# Fitting a nanobody to a helix and strand of a monooxygenase

How does a binder cover an oily surface that is bordered by charges? The site considered here, on an antibiotic biosynthesis monooxygenase from Actinomycetota, poses that problem. Its helical part offers leucines and a phenylalanine, while an adjoining strand presents arginines and backbone groups that can form hydrogen bonds. Every structure and every effect on binding below comes from computation, with nothing measured.

Target sequence: MTVVLAVTWVAREGEGDAVAALLRQLMPLSRAEPGCLQYDAHRDPEEPNTFFLFERYADDDALDAHSGSDYFRELVLGQALPLLASRQRTTLTPLT

Starting nanobody: EVQLVESGGGLVQAGGSLRLSCVASGITISNHILAWYRQPPGNERDWVATISGDTKFYADSVKGRFTVSRDNAKNTLYLQMNSLEPEDTATYYCWDYNTDIWGQGTLVTVSS

Here is the predicted structure of the unmutated complex.
Amino acid sequence: MTVVLAVTWVAREGEGDAVAALLRQLMPLSRAEPGCLQYDAHRDPEEPNTFFLFERYADDDALDAHSGSDYFRELVLGQALPLLASRQRTTLTPLT
Amino acid sequence: EVQLVESGGGLVQAGGSLRLSCVASGITISNHILAWYRQPPGNERDWVATISGDTKFYADSVKGRFTVSRDNAKNTLYLQMNSLEPEDTATYYCWDYNTDIWGQGTLVTVSS
Repeated sequence: MTVVLAVTWVAREGEGDAVAALLRQLMPLSRAEPGCLQYDAHRDPEEPNTFFLFERYADDDALDAHSGSDYFRELVLGQALPLLASRQRTTLTPLT
Repeated sequence: EVQLVESGGGLVQAGGSLRLSCVASGITISNHILAWYRQPPGNERDWVATISGDTKFYADSVKGRFTVSRDNAKNTLYLQMNSLEPEDTATYYCWDYNTDIWGQGTLVTVSS
């Protein structure tokens, strides 16, 4: 079952550019995973500390492989989370 | 319902120690990425520590003083806080990355 995630990241005050740089690194690494079907990051032009990520994975195992990768631990857990004021994730069902 | 419940907060003198607990119910957290955040009065929520498998990450401000750990048999996340400073005063929240669930928080006040 395809896993579809809508994720909002809000950077701490003054950290928007650093979060943007991390997301620019994360996109090609995530997209190179065999089970990552889509990984697109967006910055809100009206709220430059706010980012929207749209992610799709082939199944739950593919999502687990993404969150268990070395680059995820380094970039997301080690660098991004310290820079965020909030993160919210919504799991979605595709309309067919 | 699925809940994370923090406990162990309170008033402590500078230099003291506290151990916070975060008990999960309705879900099993054994393979989850878990974190502690804190919100000082009147400020944004700050990241404190993350645990993923055997890997642990700490904010620079707490390295060497705080230790994150978990007991999978008790479905519980811990934060051992030593050498507390007034700057550590905050409401402490646990967070489960995998489910995006937050606890309600526990207040820690460090007096000088």

Residues are numbered sequentially along each chain, without an antibody numbering scheme. At the start, the binder's CDR1 and CDR2 face the target's helical surface around F72, R73 and L77, while CDR3 meets the strand from R87 to R89. In the binder's framework, W47 rests against target P82, and E44, R45 and D46 gather around target R12. Each variant is compared with the current lead, initially this design.

## N31→T, Y97→F and T99→G

Binder N31 and T99 have no lasting contact with the target, while Y97 lies against target F72 and R87 and hydrogen-bonds to R87. The sequence containing these changes is predicted to bind about as tightly, so the lead stays.

F97 keeps the packing without the hydrogen bond, T31 remains out of contact, and G99 only grazes target R89. The ring at 97 may matter more than its hydroxyl.

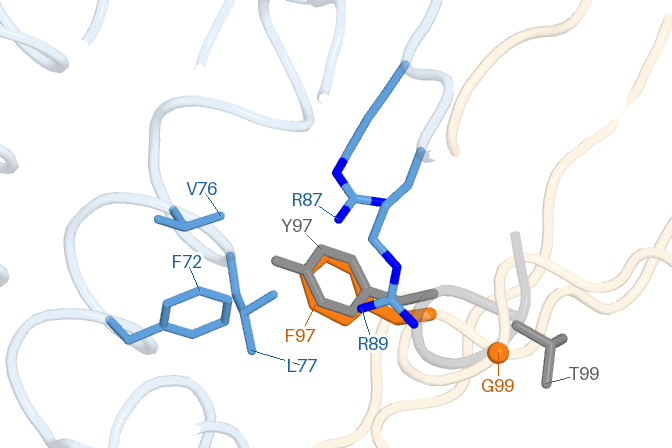
Y97→F and T99→G near target F72, R87 and R89, with old side chains in gray, new ones in orange and target residues in blue. The close-ups each come from a single predicted structure, whose polar contacts are dashed; a bond that most other predictions lack is treated as absent in the text.

## F57→Y

Binder F57, in CDR2, covers target R73, L77 and G78. The F57→Y variant's predicted engagement with the target remains roughly steady, and it is not adopted.

Y57 keeps L77 and G78 but leaves R73. Binder S52 and Y97 lose their hydrogen bonds to target R73 and R87, while binder Y37 gains one to the target's L81 backbone and Y97 reaches target V76. These exchanges may cancel out.

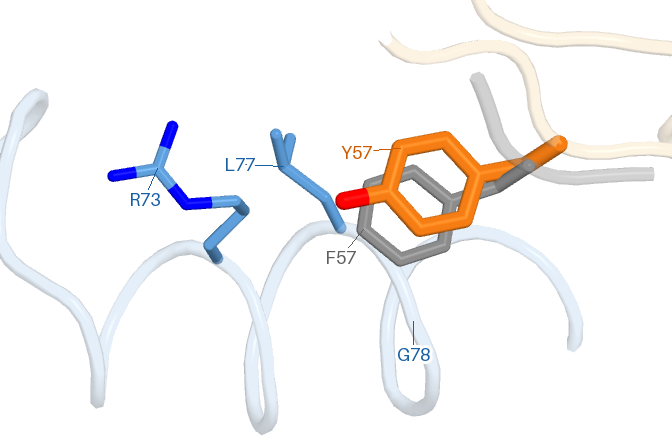
F57→Y beside target R73, L77 and G78.

## T50→V, W95→I and D100→T

Binder T50 touches target L77, and W95 lies against target L81 and R87. Binder D100 contacts target Q88 and R89 and hydrogen-bonds to the R89 backbone. Note that this combination is expected to weaken the complex greatly.

No reliable binding arrangement emerges. Losing the broad tryptophan ring or the hydroxyl at 50 could be costly, but this variant cannot separate the three changes.

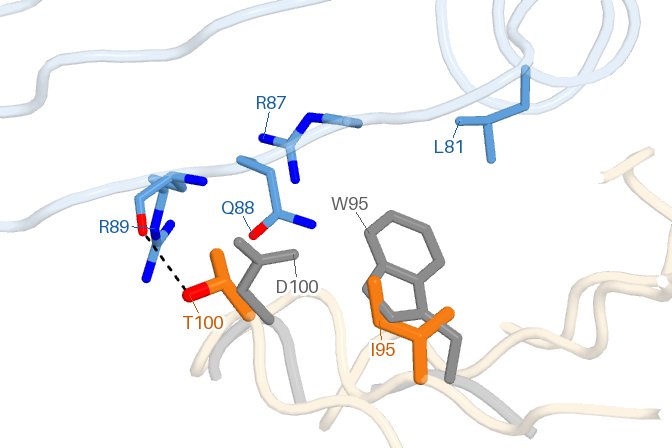
D100→T and W95→I with target L81, R87, Q88 and R89.

## D100→H

Here only binder D100, the CDR3 partner of the target's R89 backbone, is replaced. The model says D100→H weakens the interface severely.

The binder can no longer be placed with confidence. Histidine is bulkier than aspartate and lacks its negative charge, so it may fit poorly against this arginine-bearing strand.

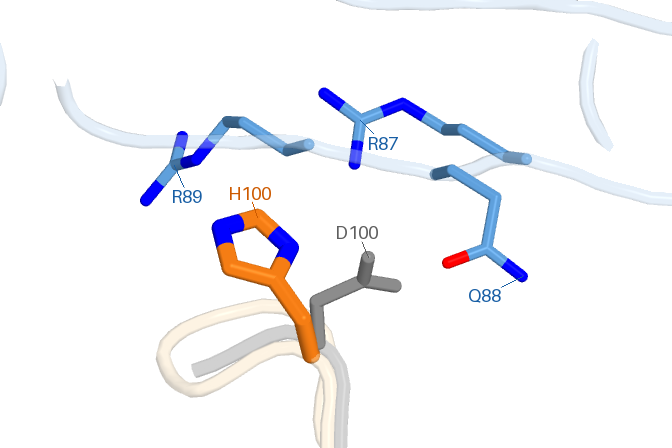
D100→H beside target R87, Q88 and R89.

## T50→I, S52→L and N98→G

Binder T50 contacts target L77, S52 hydrogen-bonds to target R73, and N98 makes a backbone hydrogen bond with target R89. With these changes, the modelled complex seems far more loosely bound.

Its geometry is too uncertain to read. Two small hydroxyl-bearing residues become larger hydrocarbons, and glycine makes CDR3 more flexible. Any of these could contribute.

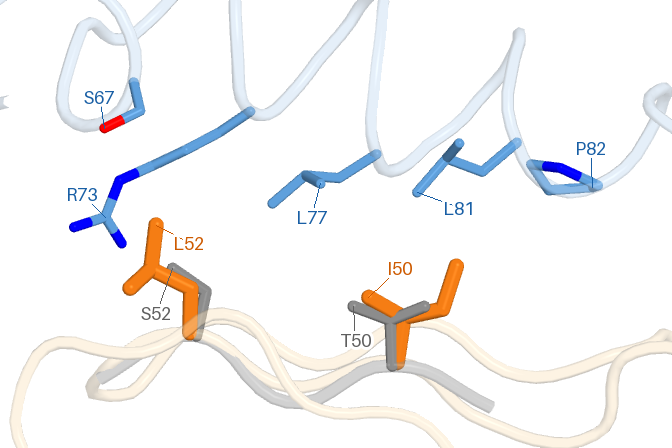
S52→L and T50→I with target residues including R73, L77 and L81.

## Y97→A

The ring of binder Y97 lies against target F72 and R87. What Y97→A produces is much weaker predicted binding.

The binder shifts, and A97 makes only a backbone hydrogen bond to R87. Binder S52 loses its hydrogen bond to target R73, and N98 and D100 lose theirs to target R89. New contacts, including binder W95 with target S86, do not compensate. Since phenylalanine was tolerated, the ring probably helps hold CDR3 in place.

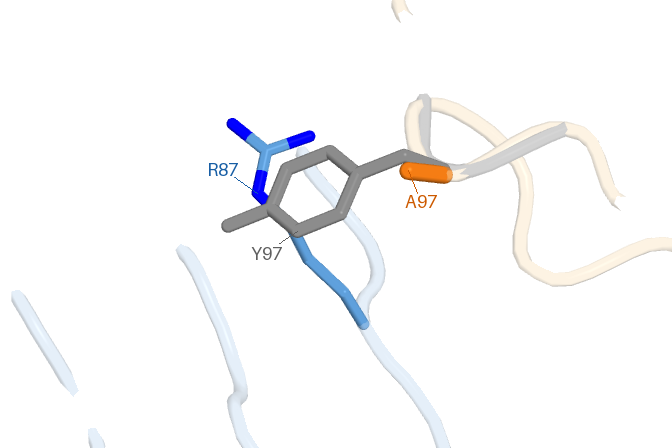
Y97→A near target R87, with the old binder laid onto the new pose.

## F57→Y, Y97→F and D100→I

Binder F57 covers the helix at target L77, Y97 meets target F72 and R87, and D100 bonds to the target's R89 backbone. The sequence containing all three changes is predicted to bind far more loosely.

The model settles on no trustworthy placement. Both aromatic swaps were tolerated in earlier variants, which casts suspicion on I100, a side chain unable to hydrogen-bond. The combination itself could also be responsible.

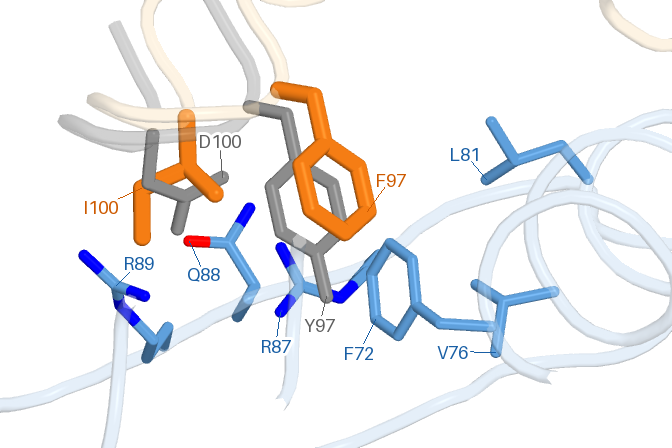
Y97→F and D100→I with target residues including F72, R87 and R89.

## D100→N

Binder D100 sits against target Q88 and R89, and asparagine offers nearly the same shape without the charge. The D100→N variant's engagement with the target likely fades, a clear predicted loss.

N100 merely brushes Q88, and the hydrogen bond to R89 is gone. Matching aspartate's outline is apparently not enough to keep this contact.

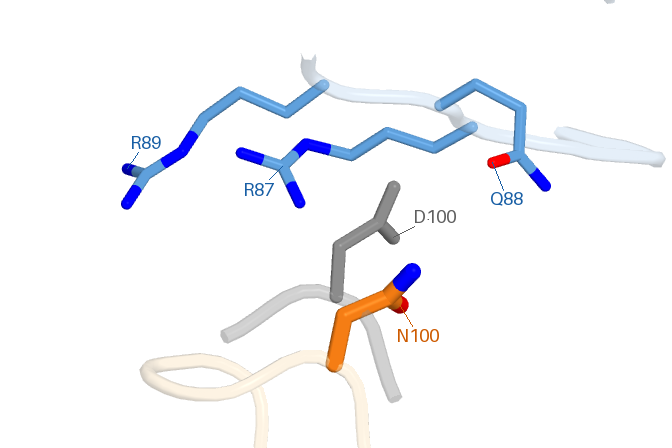
D100→N next to target R87, Q88 and R89.

## D100→F

This change trades binder D100, with its bond to the target's R89 backbone, for a nonpolar ring. D100→F is expected to weaken the complex substantially.

F100 spreads over target R87, Q88 and R89 but makes no hydrogen bond. As with histidine, a ring seems ill suited here, even though this one touches more of the strand.

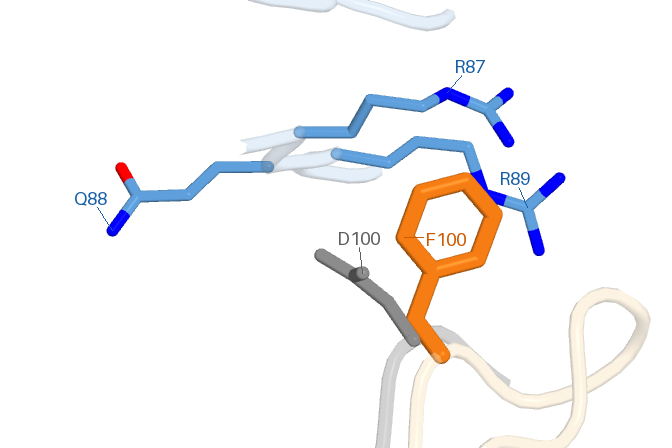
D100→F against target R87, Q88 and R89.

## I33→M, S52→T and F57→N

Binder I33, in CDR1, touches target F72 and L77. Binder S52 bonds to target R73, and F57 covers target R73, L77 and G78. The model says these changes greatly weaken the interface.

No dependable complex is obtained. All three face the same helical surface, so removing the ring while reshaping the other side chains may disrupt the fit, though no single cause is established.

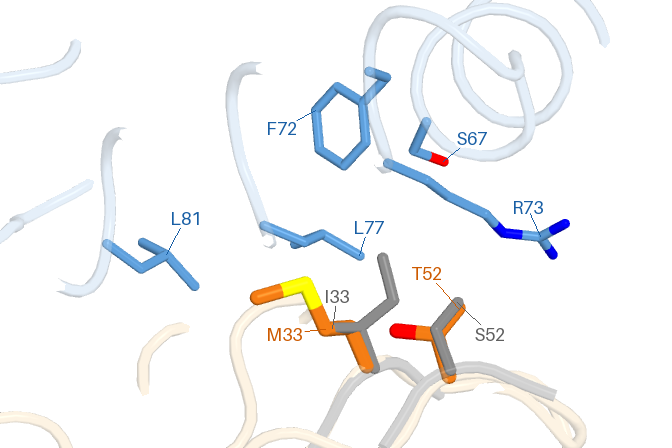
I33→M and S52→T near target F72, R73 and L77, with the variant laid onto the earlier design's pose.

## D100→T

Binder D100, against target Q88 and R89, now becomes threonine with no accompanying change. With D100→T, the modelled complex seems far more tightly bound, and this variant becomes the current lead.

T100 keeps the hydrogen bond to the R89 backbone and extends its packing to R87. Binder Y37 gains a bond to the target's L81 backbone and Y97 reaches target V76, while binder S52 loses its bond to target R73.

Negative charge is evidently not required. Threonine's compact combination of hydroxyl and methyl groups may fit the strand in a way that asparagine and the rings do not. Its earlier poor showing therefore points to T50→V, W95→I or their combination with it.

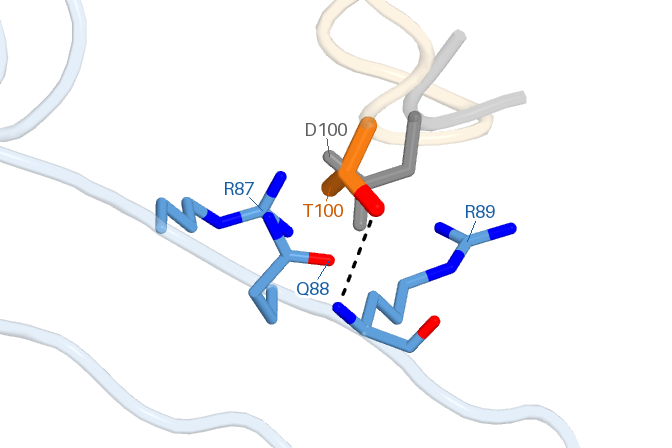
D100→T alongside target R87, Q88 and R89.

## I33→N, T50→S and N98→H

In the current lead, binder I33 touches target F72 and L77, T50 only skims target L77 and L81, and N98 bonds through its backbone to target R89. What these changes produce is clearly tighter predicted binding, and all three join T100 in the new lead.

N33 hydrogen-bonds to the target's S67 backbone while still touching L77, S50 bonds to the L77 backbone, and H98 keeps the backbone link to R89. Binder S52 regains target R73, F57 reaches target E74, and binder E44 is no longer close to the like-charged target E13. Binder Y37 and T100 lose their hydrogen bonds.

Small polar groups reaching the target's backbone plausibly explain the gain, but no change is isolated.

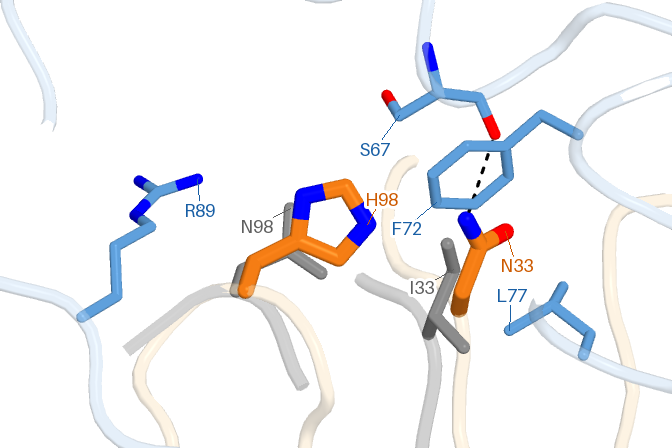
I33→N and N98→H with target S67, F72, L77 and R89.

## S52→N

Binder S52 both nestles against target R73 and hydrogen-bonds to it. The sequence containing S52→N is predicted to bind more loosely than the current lead.

N52 keeps the hydrogen bond but not the packing. Binder T55 picks up R73, while Y97 loses target L77. The larger amide may disturb a close fit.

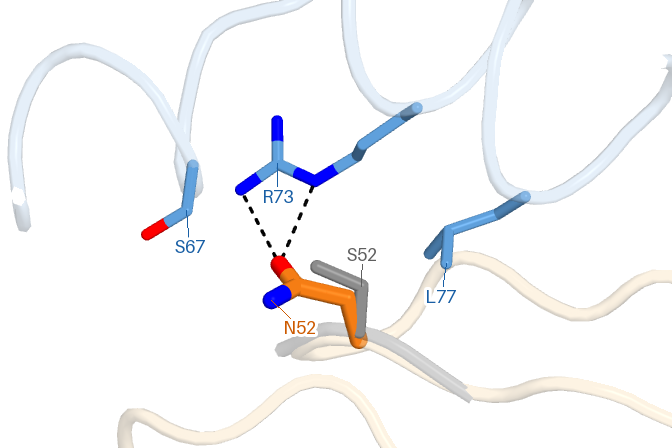
S52→N near target S67, R73 and L77.

## Y97→W

Binder Y97 now touches target F72, V76, L77, L81 and R87, bonding to R87 through both backbone and side chain. The Y97→W variant's predicted engagement likely remains steady, so tyrosine stays.

W97 reaches target W9 but gives up L77 and the side-chain hydrogen bond. This part of the site seems to accept different aromatic rings, with no net reward for extra size.

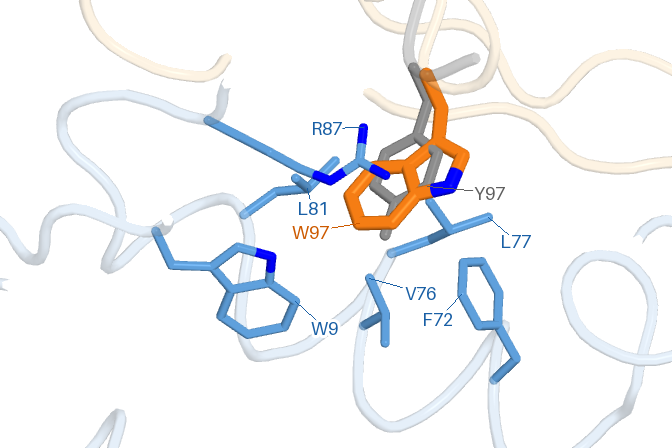
Y97→W among target W9, F72, V76, L77, L81 and R87.

## S52→T

This change adds a methyl group to binder S52, the partner of target R73. Note that S52→T is expected to weaken the complex sharply.

T52 keeps both interactions with R73 and also touches target L77, so the contacts do not explain the loss. Taken with asparagine, the result suggests little tolerance for anything larger than serine.

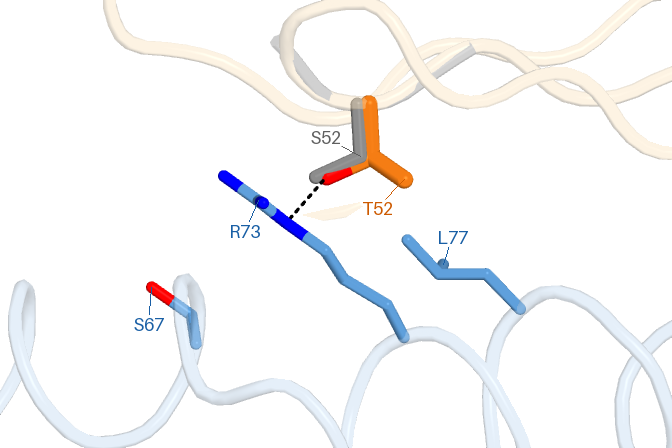
S52→T beside target S67, R73 and L77.

## S50→K, S52→I and Y97→L

Binder S50 bonds to the target's L77 backbone, S52 holds target R73, and Y97 spans the nonpolar patch around target F72. The model says this trio weakens the interface drastically.

The binder's position is left unresolved. Enlarging both serines and removing the ring are all plausible costs, and their shares cannot be separated.

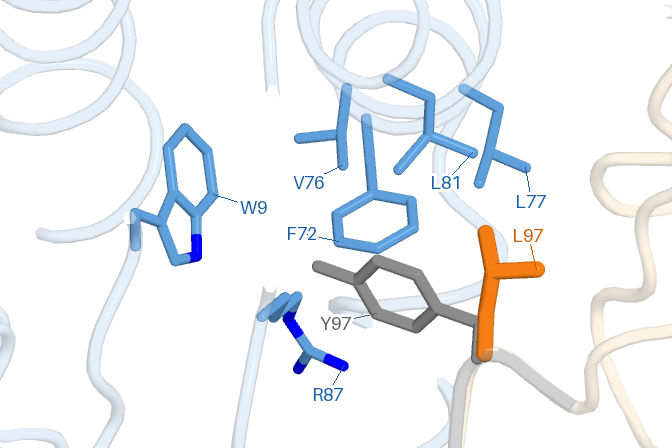
Y97→L near target F72, L77, L81 and R87, with the variant laid onto the earlier design's pose.

## F57→W

In the current lead, binder F57 lies across target R73, E74, L77 and G78. With F57→W, the modelled complex seems much more loosely bound.

W57 loses E74, and binder S50 loses its bond to the target's L77 backbone. Tyrosine was tolerated in the starting design, so the wider double ring may be what unsettles CDR2.

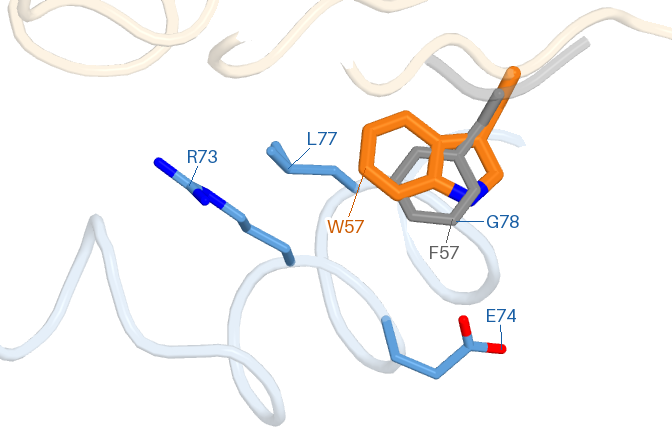
F57→W over target R73, E74, L77 and G78.

## S50→L

Binder S50 hydrogen-bonds to the backbone of target L77. What S50→L produces is far weaker predicted binding.

L50 touches L77 but cannot make that bond. Binder W47 also loses target L81, and F57 loses target E74 and L77. The extra bulk probably pushes neighboring side chains off the helix.

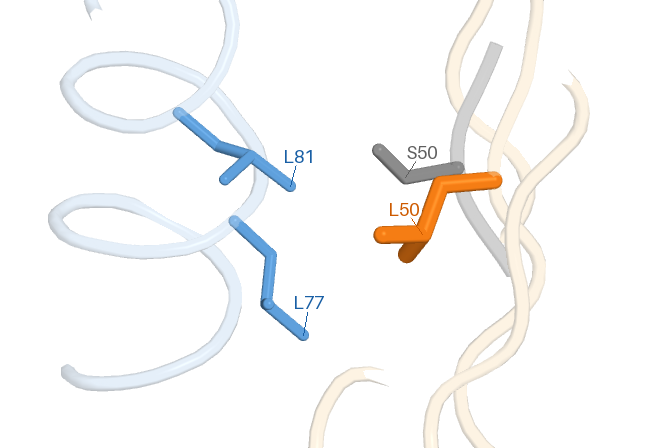
S50→L with target L77 and L81.

## What this target wants from a binder

The best design carries I33→N, T50→S, N98→H and D100→T. Its predicted binding is far better than the starting nanobody's, and its interface is modelled with confidence.

Final sequence: EVQLVESGGGLVQAGGSLRLSCVASGITISNHNLAWYRQPPGNERDWVASISGDTKFYADSVKGRFTVSRDNAKNTLYLQMNSLEPEDTATYYCWDYHTTIWGQGTLVTVSS

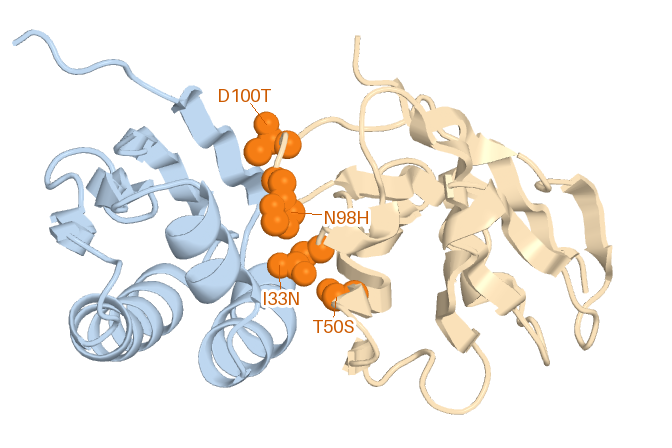
The whole final complex, with the target in pale blue, the binder in pale orange and the side chains that differ from the start as orange spheres.

The predictions favor aromatic cover for the target's nonpolar surface. Binder position 97 needs a ring against target F72, V76 and L81, with tyrosine, tryptophan and apparently phenylalanine all acceptable. Position 57 suits a single ring over target L77 and G78. Binder W47 and W95 also contact target L81, and E44, R45 and D46 hold target R12, although none of these is tested alone.

Around the rings, the predictions favor small polar side chains: serine at 52 for target R73, serine at 50 for the L77 backbone, and asparagine at 33 for the S67 backbone. The last two are supported as a group with H98, whose contact with the target strand is through its backbone. Threonine at 100, against target Q88 and R89, gives the clearest single gain, and the final design keeps its packing without its hydrogen bond.

The changes to avoid are extra bulk at binder positions 50 and 52, tryptophan at 57, loss of the ring at 97, and a ring or asparagine at 100. On this target, touching more residues does not by itself improve predicted binding.